# Nanobody substitutions at the surface of an N-acetylmuramoyl-L-alanine amidase

The nanobody covers a loop-rich surface, with a few helix and strand residues, on an N-acetylmuramoyl-L-alanine amidase from the Terrabacteria group. The sequence shown may be just one domain of the enzyme.

Target: MIQIETKIMTRNDCYKAGRTMTPRGITIHSTAEPGKGARVWYDLWNRPASEQNGREVCVHAFMDDEVVMQYLPWNHRGWHAGGRDNDDHIGIEICEPAGIEYCGEFDLHLYNPARFQPYFDKVYADAVELCVRLIREFPTIEVDEIVSHDEGWRRGTASAHHDPEHWWHHHGRDMNDFRAAVRKALEEGR

Starting nanobody: QVQLQESGGGLVQPGGSLRLSCAASGSIADMQSLGWYRQDPGKGRELVALIVPSGETLYAGSVKGRFTISRDNAKNTVYLEMSSLKPEDTAVYYCNAAKRVFMREWEKFWGQGTQVTVSS

Modelled complex:
């Protein structure tokens, strides 16, 4: 059973804007910051844009293999997709384990999935559980609207990013598998 | 902004050796990747060699065993030691440095290139 801790980023400009939404989907991101766990993002992002080089960013939750940190009310409009998916998607950032080496935006240096398989298995399962819990709280969320950032881009509703598939595919999982796992868990009363 | 300047190119006979140098105008210690690319006219740049902060290196298959990339952070310089050169290695060679600014946002820096010509 996942642990959800709530610590709202009240200094963040997205929170201060205070726009609400009806959640209709979930966008799955990954941080591209290996070794930064879910808890460290509070101090990094709980600031106005003027204190973070003009960056306007806010996501509903970060999660790692230990905890889900909720940083924005689920029914607030976030600033995570870089496009129309902000209007009705809850944004979830999957934290990346220490040891992943990047050599470009989505380019991994000599990625060895065996090193990260236990971490991947845990965050994948916990992300499925989180999505199930969010759908039960917000029945307006459709499983077919659980997308990656990359899928949002390909359909024209998010910015041009390729996460989390750029590292997840090395583990033999894609977003079709993820949605199927959510659907199965919902059917089993989970 | 970091500026990169390549040197050490030139004309060499097949089987010969060259050492390319890439001098940076600022620190390379915080770069997440340092590399050499090469380009034939009318084609895109292709990776030749890459080194990351862990010290691990990656080479194109066509140069593996013949080329060695290295870095000297104190001199802000990246090197490419090229041996057993072949006519196929003829190209303009570019130095590249890149670093993460914020999450998925990266800055990339390129040199102006140095010509390597391998011919008899």

Residues are numbered sequentially along each chain, without an antibody numbering scheme. All structures, and all verdicts on whether binding rises, falls or holds, come from computation rather than measurement.

Initially, the binder's CDR2 lies along the target loop spanning E101 to L110. CDR1 touches that loop at C103, while CDR3 reaches both the loop and a region around target E33, W45, R55 and H161. Each mutant is compared with the template, the best design so far. Substitutions come in pairs, so their individual effects are uncertain.

## V to Y at position 52, V to A at position 101

This mutant is predicted to be harmful. In the template, binder V52 in CDR2 rests against target H109, while V101 in CDR3 only grazes target R55. Tyrosine may be too bulky beside H109, but the mutant has no reliable modelled pose to confirm this.

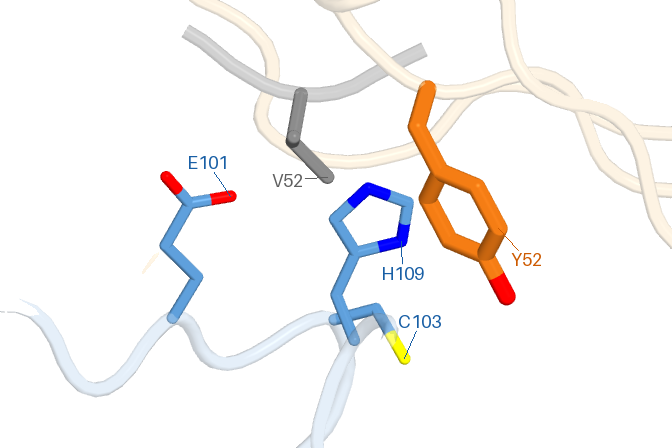
V to Y at position 52 near target E101, C103 and H109, with the old side chain gray, the new one orange and target residues blue. Throughout, dashed lines are the polar contacts of just the one model drawn; the description keeps to bonds found in a majority of the models.

## S to T at position 33, F to S at position 102

The pair is predicted to be very harmful. Binder S33 in CDR1 hydrogen-bonds to the backbone of target C103, and F102 in CDR3 lies against target W45 and R55. The mutant cannot be placed with confidence, though losing an aromatic ring against two broad side chains is a plausible cost.

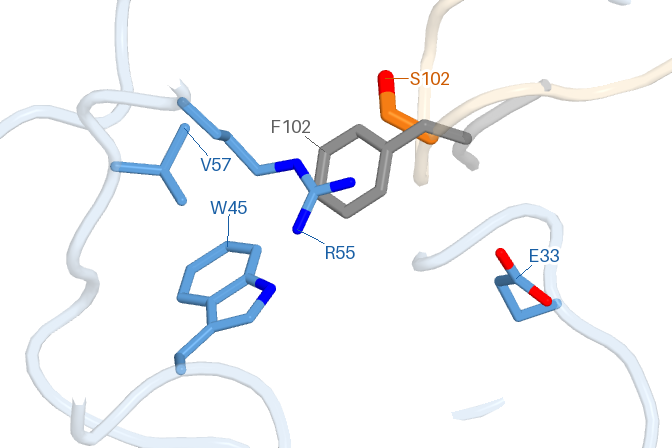
F to S at position 102, with target E33, W45, R55 and V57.

## R to K at position 104, W to F at position 106

Although conservative, these CDR3 substitutions are predicted to be harmful. Binder R104 forms salt bridges with target E93 and D163 and hydrogen bonds with H161 and the S30 backbone. Binder W106 covers target Y102 through E105. Lysine offers fewer hydrogen-bond donors and phenylalanine less surface, but the pose is too uncertain to implicate either.

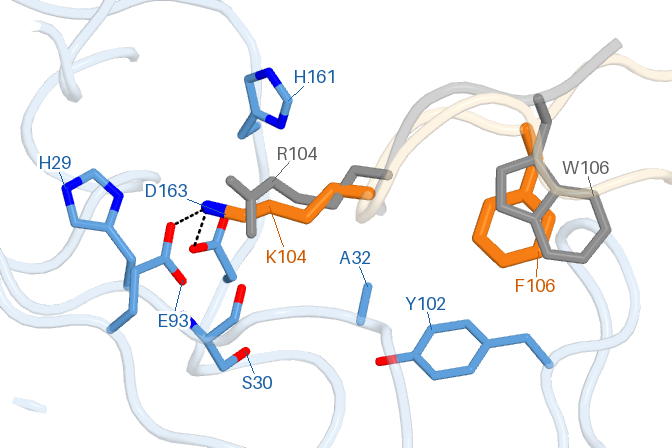
R to K at position 104 and W to F at position 106, with target residues including Y102, E93, H161 and D163.

## T to A at position 57, L to F at position 58

A harmful effect is predicted here. Both original CDR2 residues merely brush target H109 and L110, and the mutant yields no dependable pose. The contacts do not explain the loss.

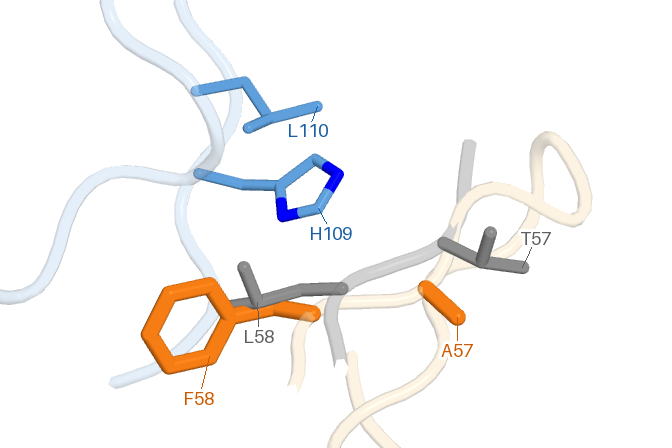
T to A at position 57 and L to F at position 58, beside target H109 and L110.

## L to I at position 50, E to R at position 56

This CDR2 pair is predicted to be very helpful and becomes the template. Binder E56 sits close to the equally negative target E101. Arginine replaces that repulsion with a salt bridge, keeps the contact with target L110 and adds a hydrogen bond to its backbone, despite approaching the positive target R115. Binder I50 retains the leucine's contact with target C103, so the charge reversal is the likelier source of the gain.

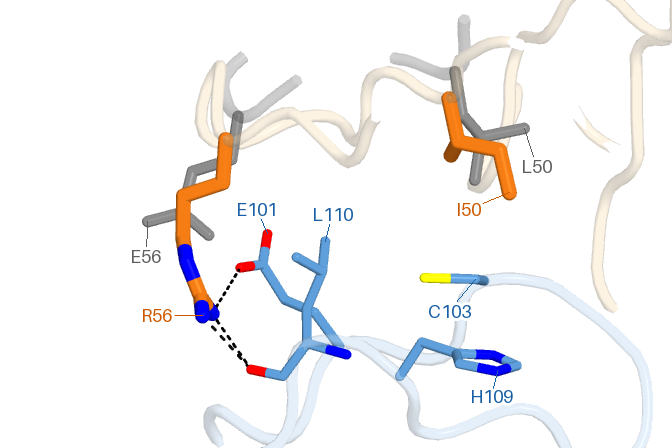
L to I at position 50 and E to R at position 56, with target E101, C103, H109 and L110.

## S to H at position 54, M to W at position 103

The prediction for this mutant is strongly harmful. Binder S54 in CDR2 hydrogen-bonds to target E101, and M103 in CDR3 nestles among target T31, W41 and W45. Rigid rings may overfill these sites, although no trustworthy pose shows it.

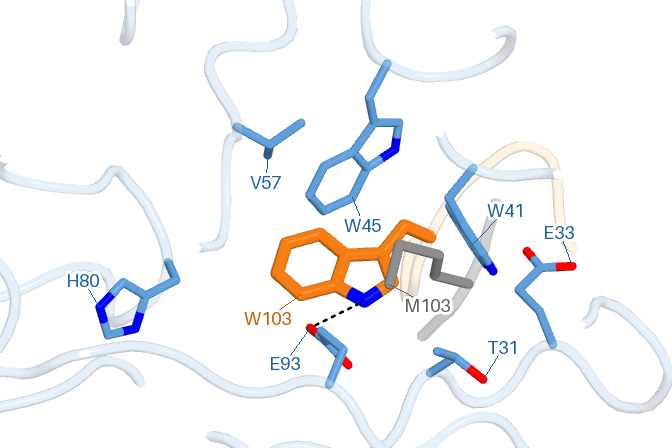
M to W at position 103, with target residues including T31, E33, W41 and W45.

## P to N at position 53, T to P at position 57

These CDR2 substitutions are predicted to be helpful, and both are carried forward. Binder N53 loses the proline's faint contact with target E101, and P57 only skims target H109 and L110. Their neighbors change more: binder I50 and V52 now lean on H109, and the R56 backbone hydrogen-bonds to it. Moving the proline may therefore help indirectly, by reshaping the loop.

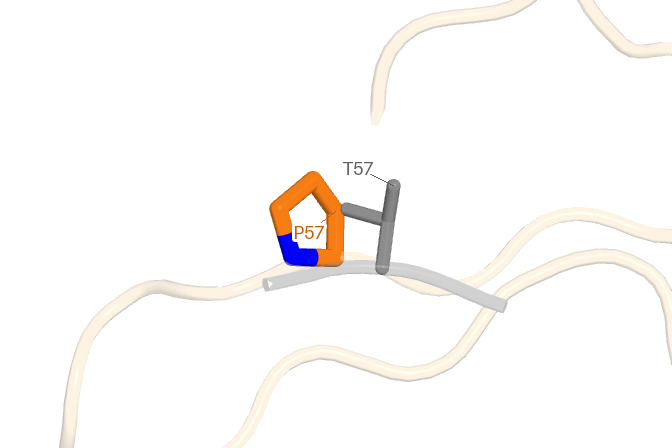
T to P at position 57, with no target residue near enough to be drawn.

## S to D at position 54, R to N at position 104

This combination is predicted to be harmful. Aspartate replaces the serine's hydrogen bond to target E101 with a nearby like charge, and binder R56 loses its salt bridge to that glutamate. Binder N104 still contacts target F106 and H161 but gives up the salt bridges to E93 and D163. Either change could contribute.

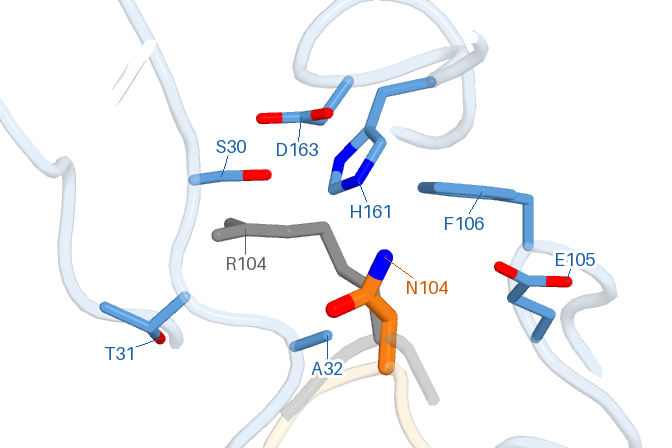
R to N at position 104, with target residues including F106, H161 and D163.

## R to Y at position 56, E to R at position 105

Together these are predicted to be very harmful. Binder Y56 keeps only its backbone hydrogen bond to target H109, losing the salt bridge to E101 and the contact with L110. In CDR3, position 105 trades a marginal contact with target R55 for one with target E105. The larger loss of contacts points to position 56.

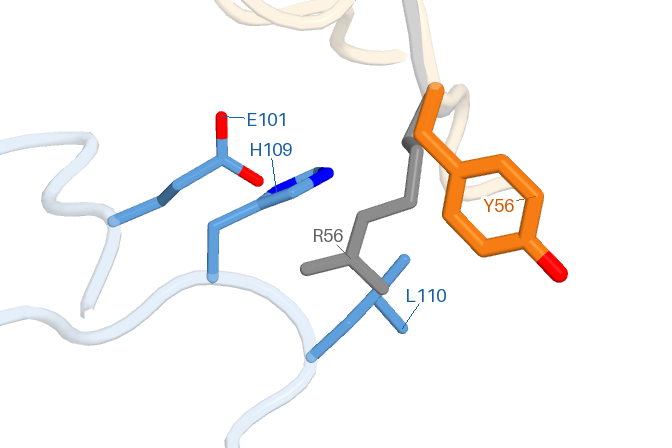
R to Y at position 56, with target E101, H109 and L110.

## F to H at position 102, R to S at position 104

This CDR3 mutant is predicted to be helpful and becomes the template. Binder H102 keeps a ring against target W45 and R55 and adds a hydrogen bond to W45, while neighboring M103 shifts its packing from target E33 to F62. Binder S104 touches only target F106, abandoning the arginine's whole polar network. That network thus appears dispensable here, perhaps because burying charged groups costs much of what their bonds return.

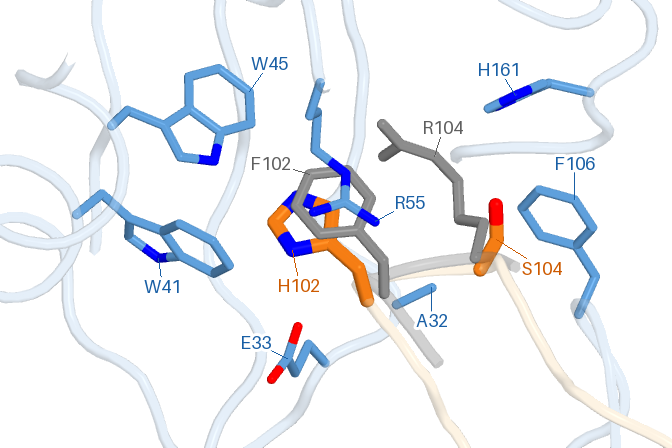
F to H at position 102 and R to S at position 104, with target residues including W45, R55, F106 and H161.

## S to T at position 54, R to L at position 100

The substitutions are predicted to be harmful. Binder T54 preserves the hydrogen bond to target E101 and adds packing. In CDR3, L100 still rests on target E33 but cannot reproduce the arginine's hydrogen bond to the A32 backbone. A nonpolar side chain may suit this acidic spot poorly.

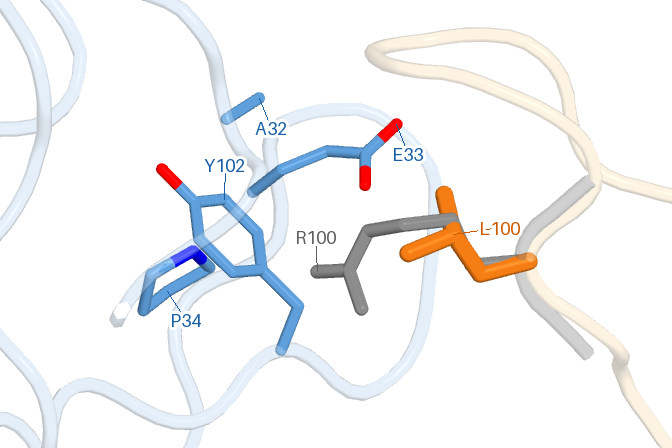
R to L at position 100, with target A32, E33, P34 and Y102.

## S to I at position 33, I to S at position 50

Exchanging these side chains is predicted to be harmful. Binder I33 still touches target C103 but lacks the hydroxyl to bond with its backbone. Binder S50 loses the isoleucine's packing against C103 and scarcely reaches target H109. Each site seems to receive chemistry better suited to the other.

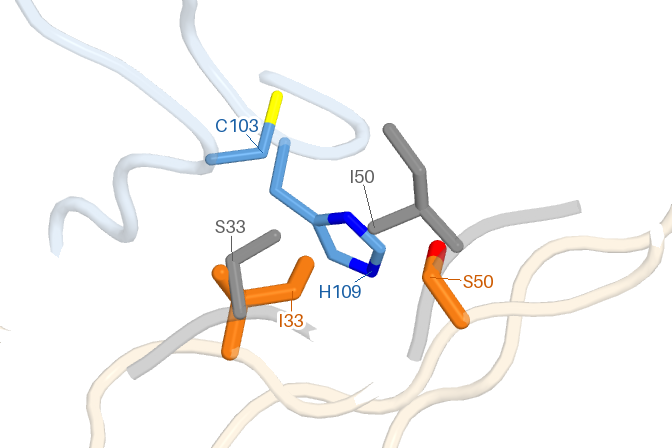
S to I at position 33 and I to S at position 50, with target C103 and H109.

## R to M at position 56, H to W at position 102

Here the predicted effect is harmful. Uncharged binder M56 loses the salt bridge to target E101 and retains only its backbone bond to H109. Binder W102 covers target W45, R55 and V57 but drops the hydrogen bond to W45. The added bulk apparently does not repay the lost polar contacts.

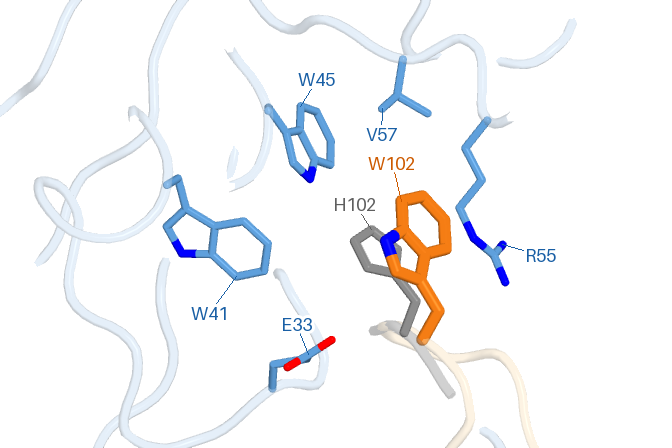
H to W at position 102, with target E33, W41, W45, R55 and V57.

## I to V at position 50, R to K at position 100

These modest changes are predicted to be very harmful. The shorter binder V50 hardly reaches target C103 and H109, and binder R56 loses its hydrogen bond to the target L110 backbone. Binder K100 keeps the bond to target A32 and even gains a salt bridge with E33. Looser CDR2 packing is a plausible cause, though the contacts do not fully explain so large a loss.

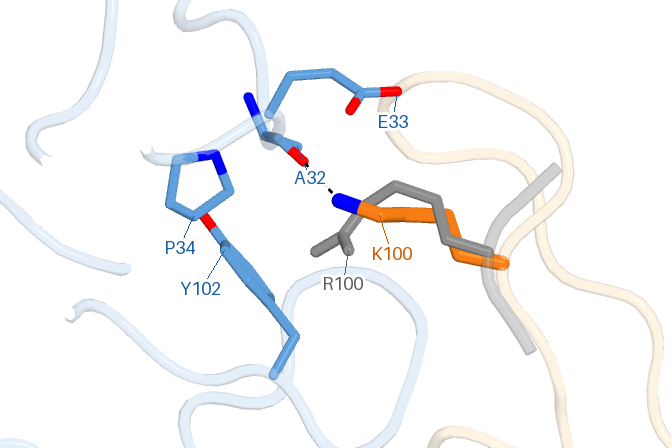
R to K at position 100, with target A32, E33, P34 and Y102.

## I to E at position 50, R to T at position 56

This pair is predicted to be severely harmful, and its pose is unresolved. Glutamate would put a charge where binder I50 packs against target C103 and H109. Threonine cannot replace the salt bridge from binder R56 to target E101.

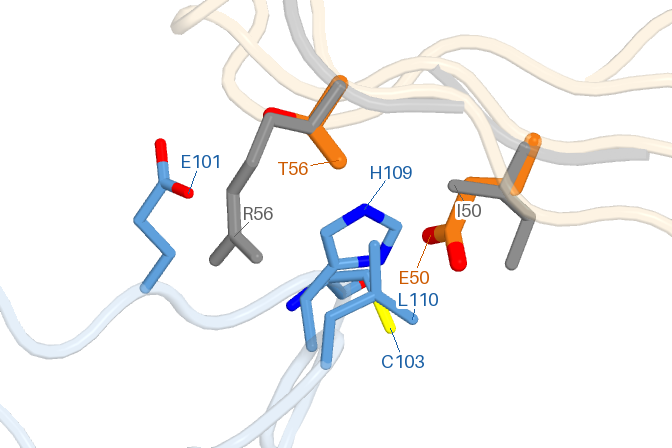
I to E at position 50 and R to T at position 56, overlaid on the template's pose, with target E101, C103, H109 and L110.

## V to P at position 52, P to K at position 57

A strongly harmful effect is predicted for this mutant. Binder V52 rests on target H109, while P57 lies at the interface's edge. Relocating the proline may distort CDR2, but without a credible pose this remains conjecture.

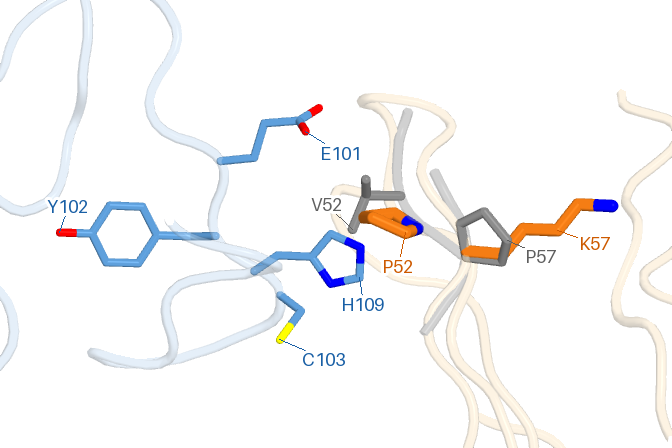
V to P at position 52 and P to K at position 57, overlaid on the template's pose, with target E101, Y102, C103 and H109.

## The final design

The best design carries I50, N53, R56, P57, H102 and S104. It is predicted to bind far better than the starting nanobody, with a confidently modelled interface.

Final sequence: QVQLQESGGGLVQPGGSLRLSCAASGSIADMQSLGWYRQDPGKGRELVAIIVNSGRPLYAGSVKGRFTISRDNAKNTVYLEMSSLKPEDTAVYYCNAAKRVHMSEWEKFWGQGTQVTVSS

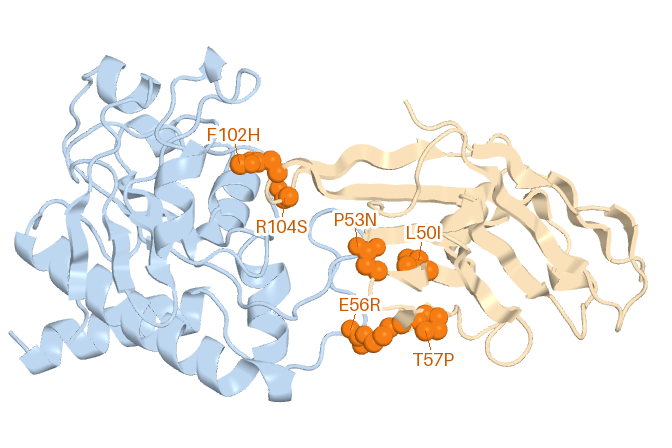
The whole final complex, with the target pale blue, the binder pale orange and side chains that differ from the start as orange spheres.

## What the target wants from a binder

Along the target's E101 to L110 loop, the predictions favor arginine at binder position 56 and a small hydroxyl at 54, both addressing E101. They favor aliphatic packing from binder I50, V52 and L58 around target C103 and H109, with the N53 and P57 pair possibly setting the loop's shape. Binder S33 bonds to the target C103 backbone, and W106 covers target Y102 through E105.

Elsewhere in CDR3, the favored design has arginine at 100 against target A32 and E33, a hydrogen-bonding ring at 102 against target W45 and R55, and flexible methionine at 103 among target W41, W45 and F62. Binder E105 pairs with target R55, and serine suffices at 104 alongside H102.

With the caveat that no substitution is tested alone, the predictions disfavor acidic binder residues near target E101, loss of the positive charge at 56, shorter or polar side chains at 50, and large rings at 52 or 103. More salt bridges do not by themselves mean better predicted binding.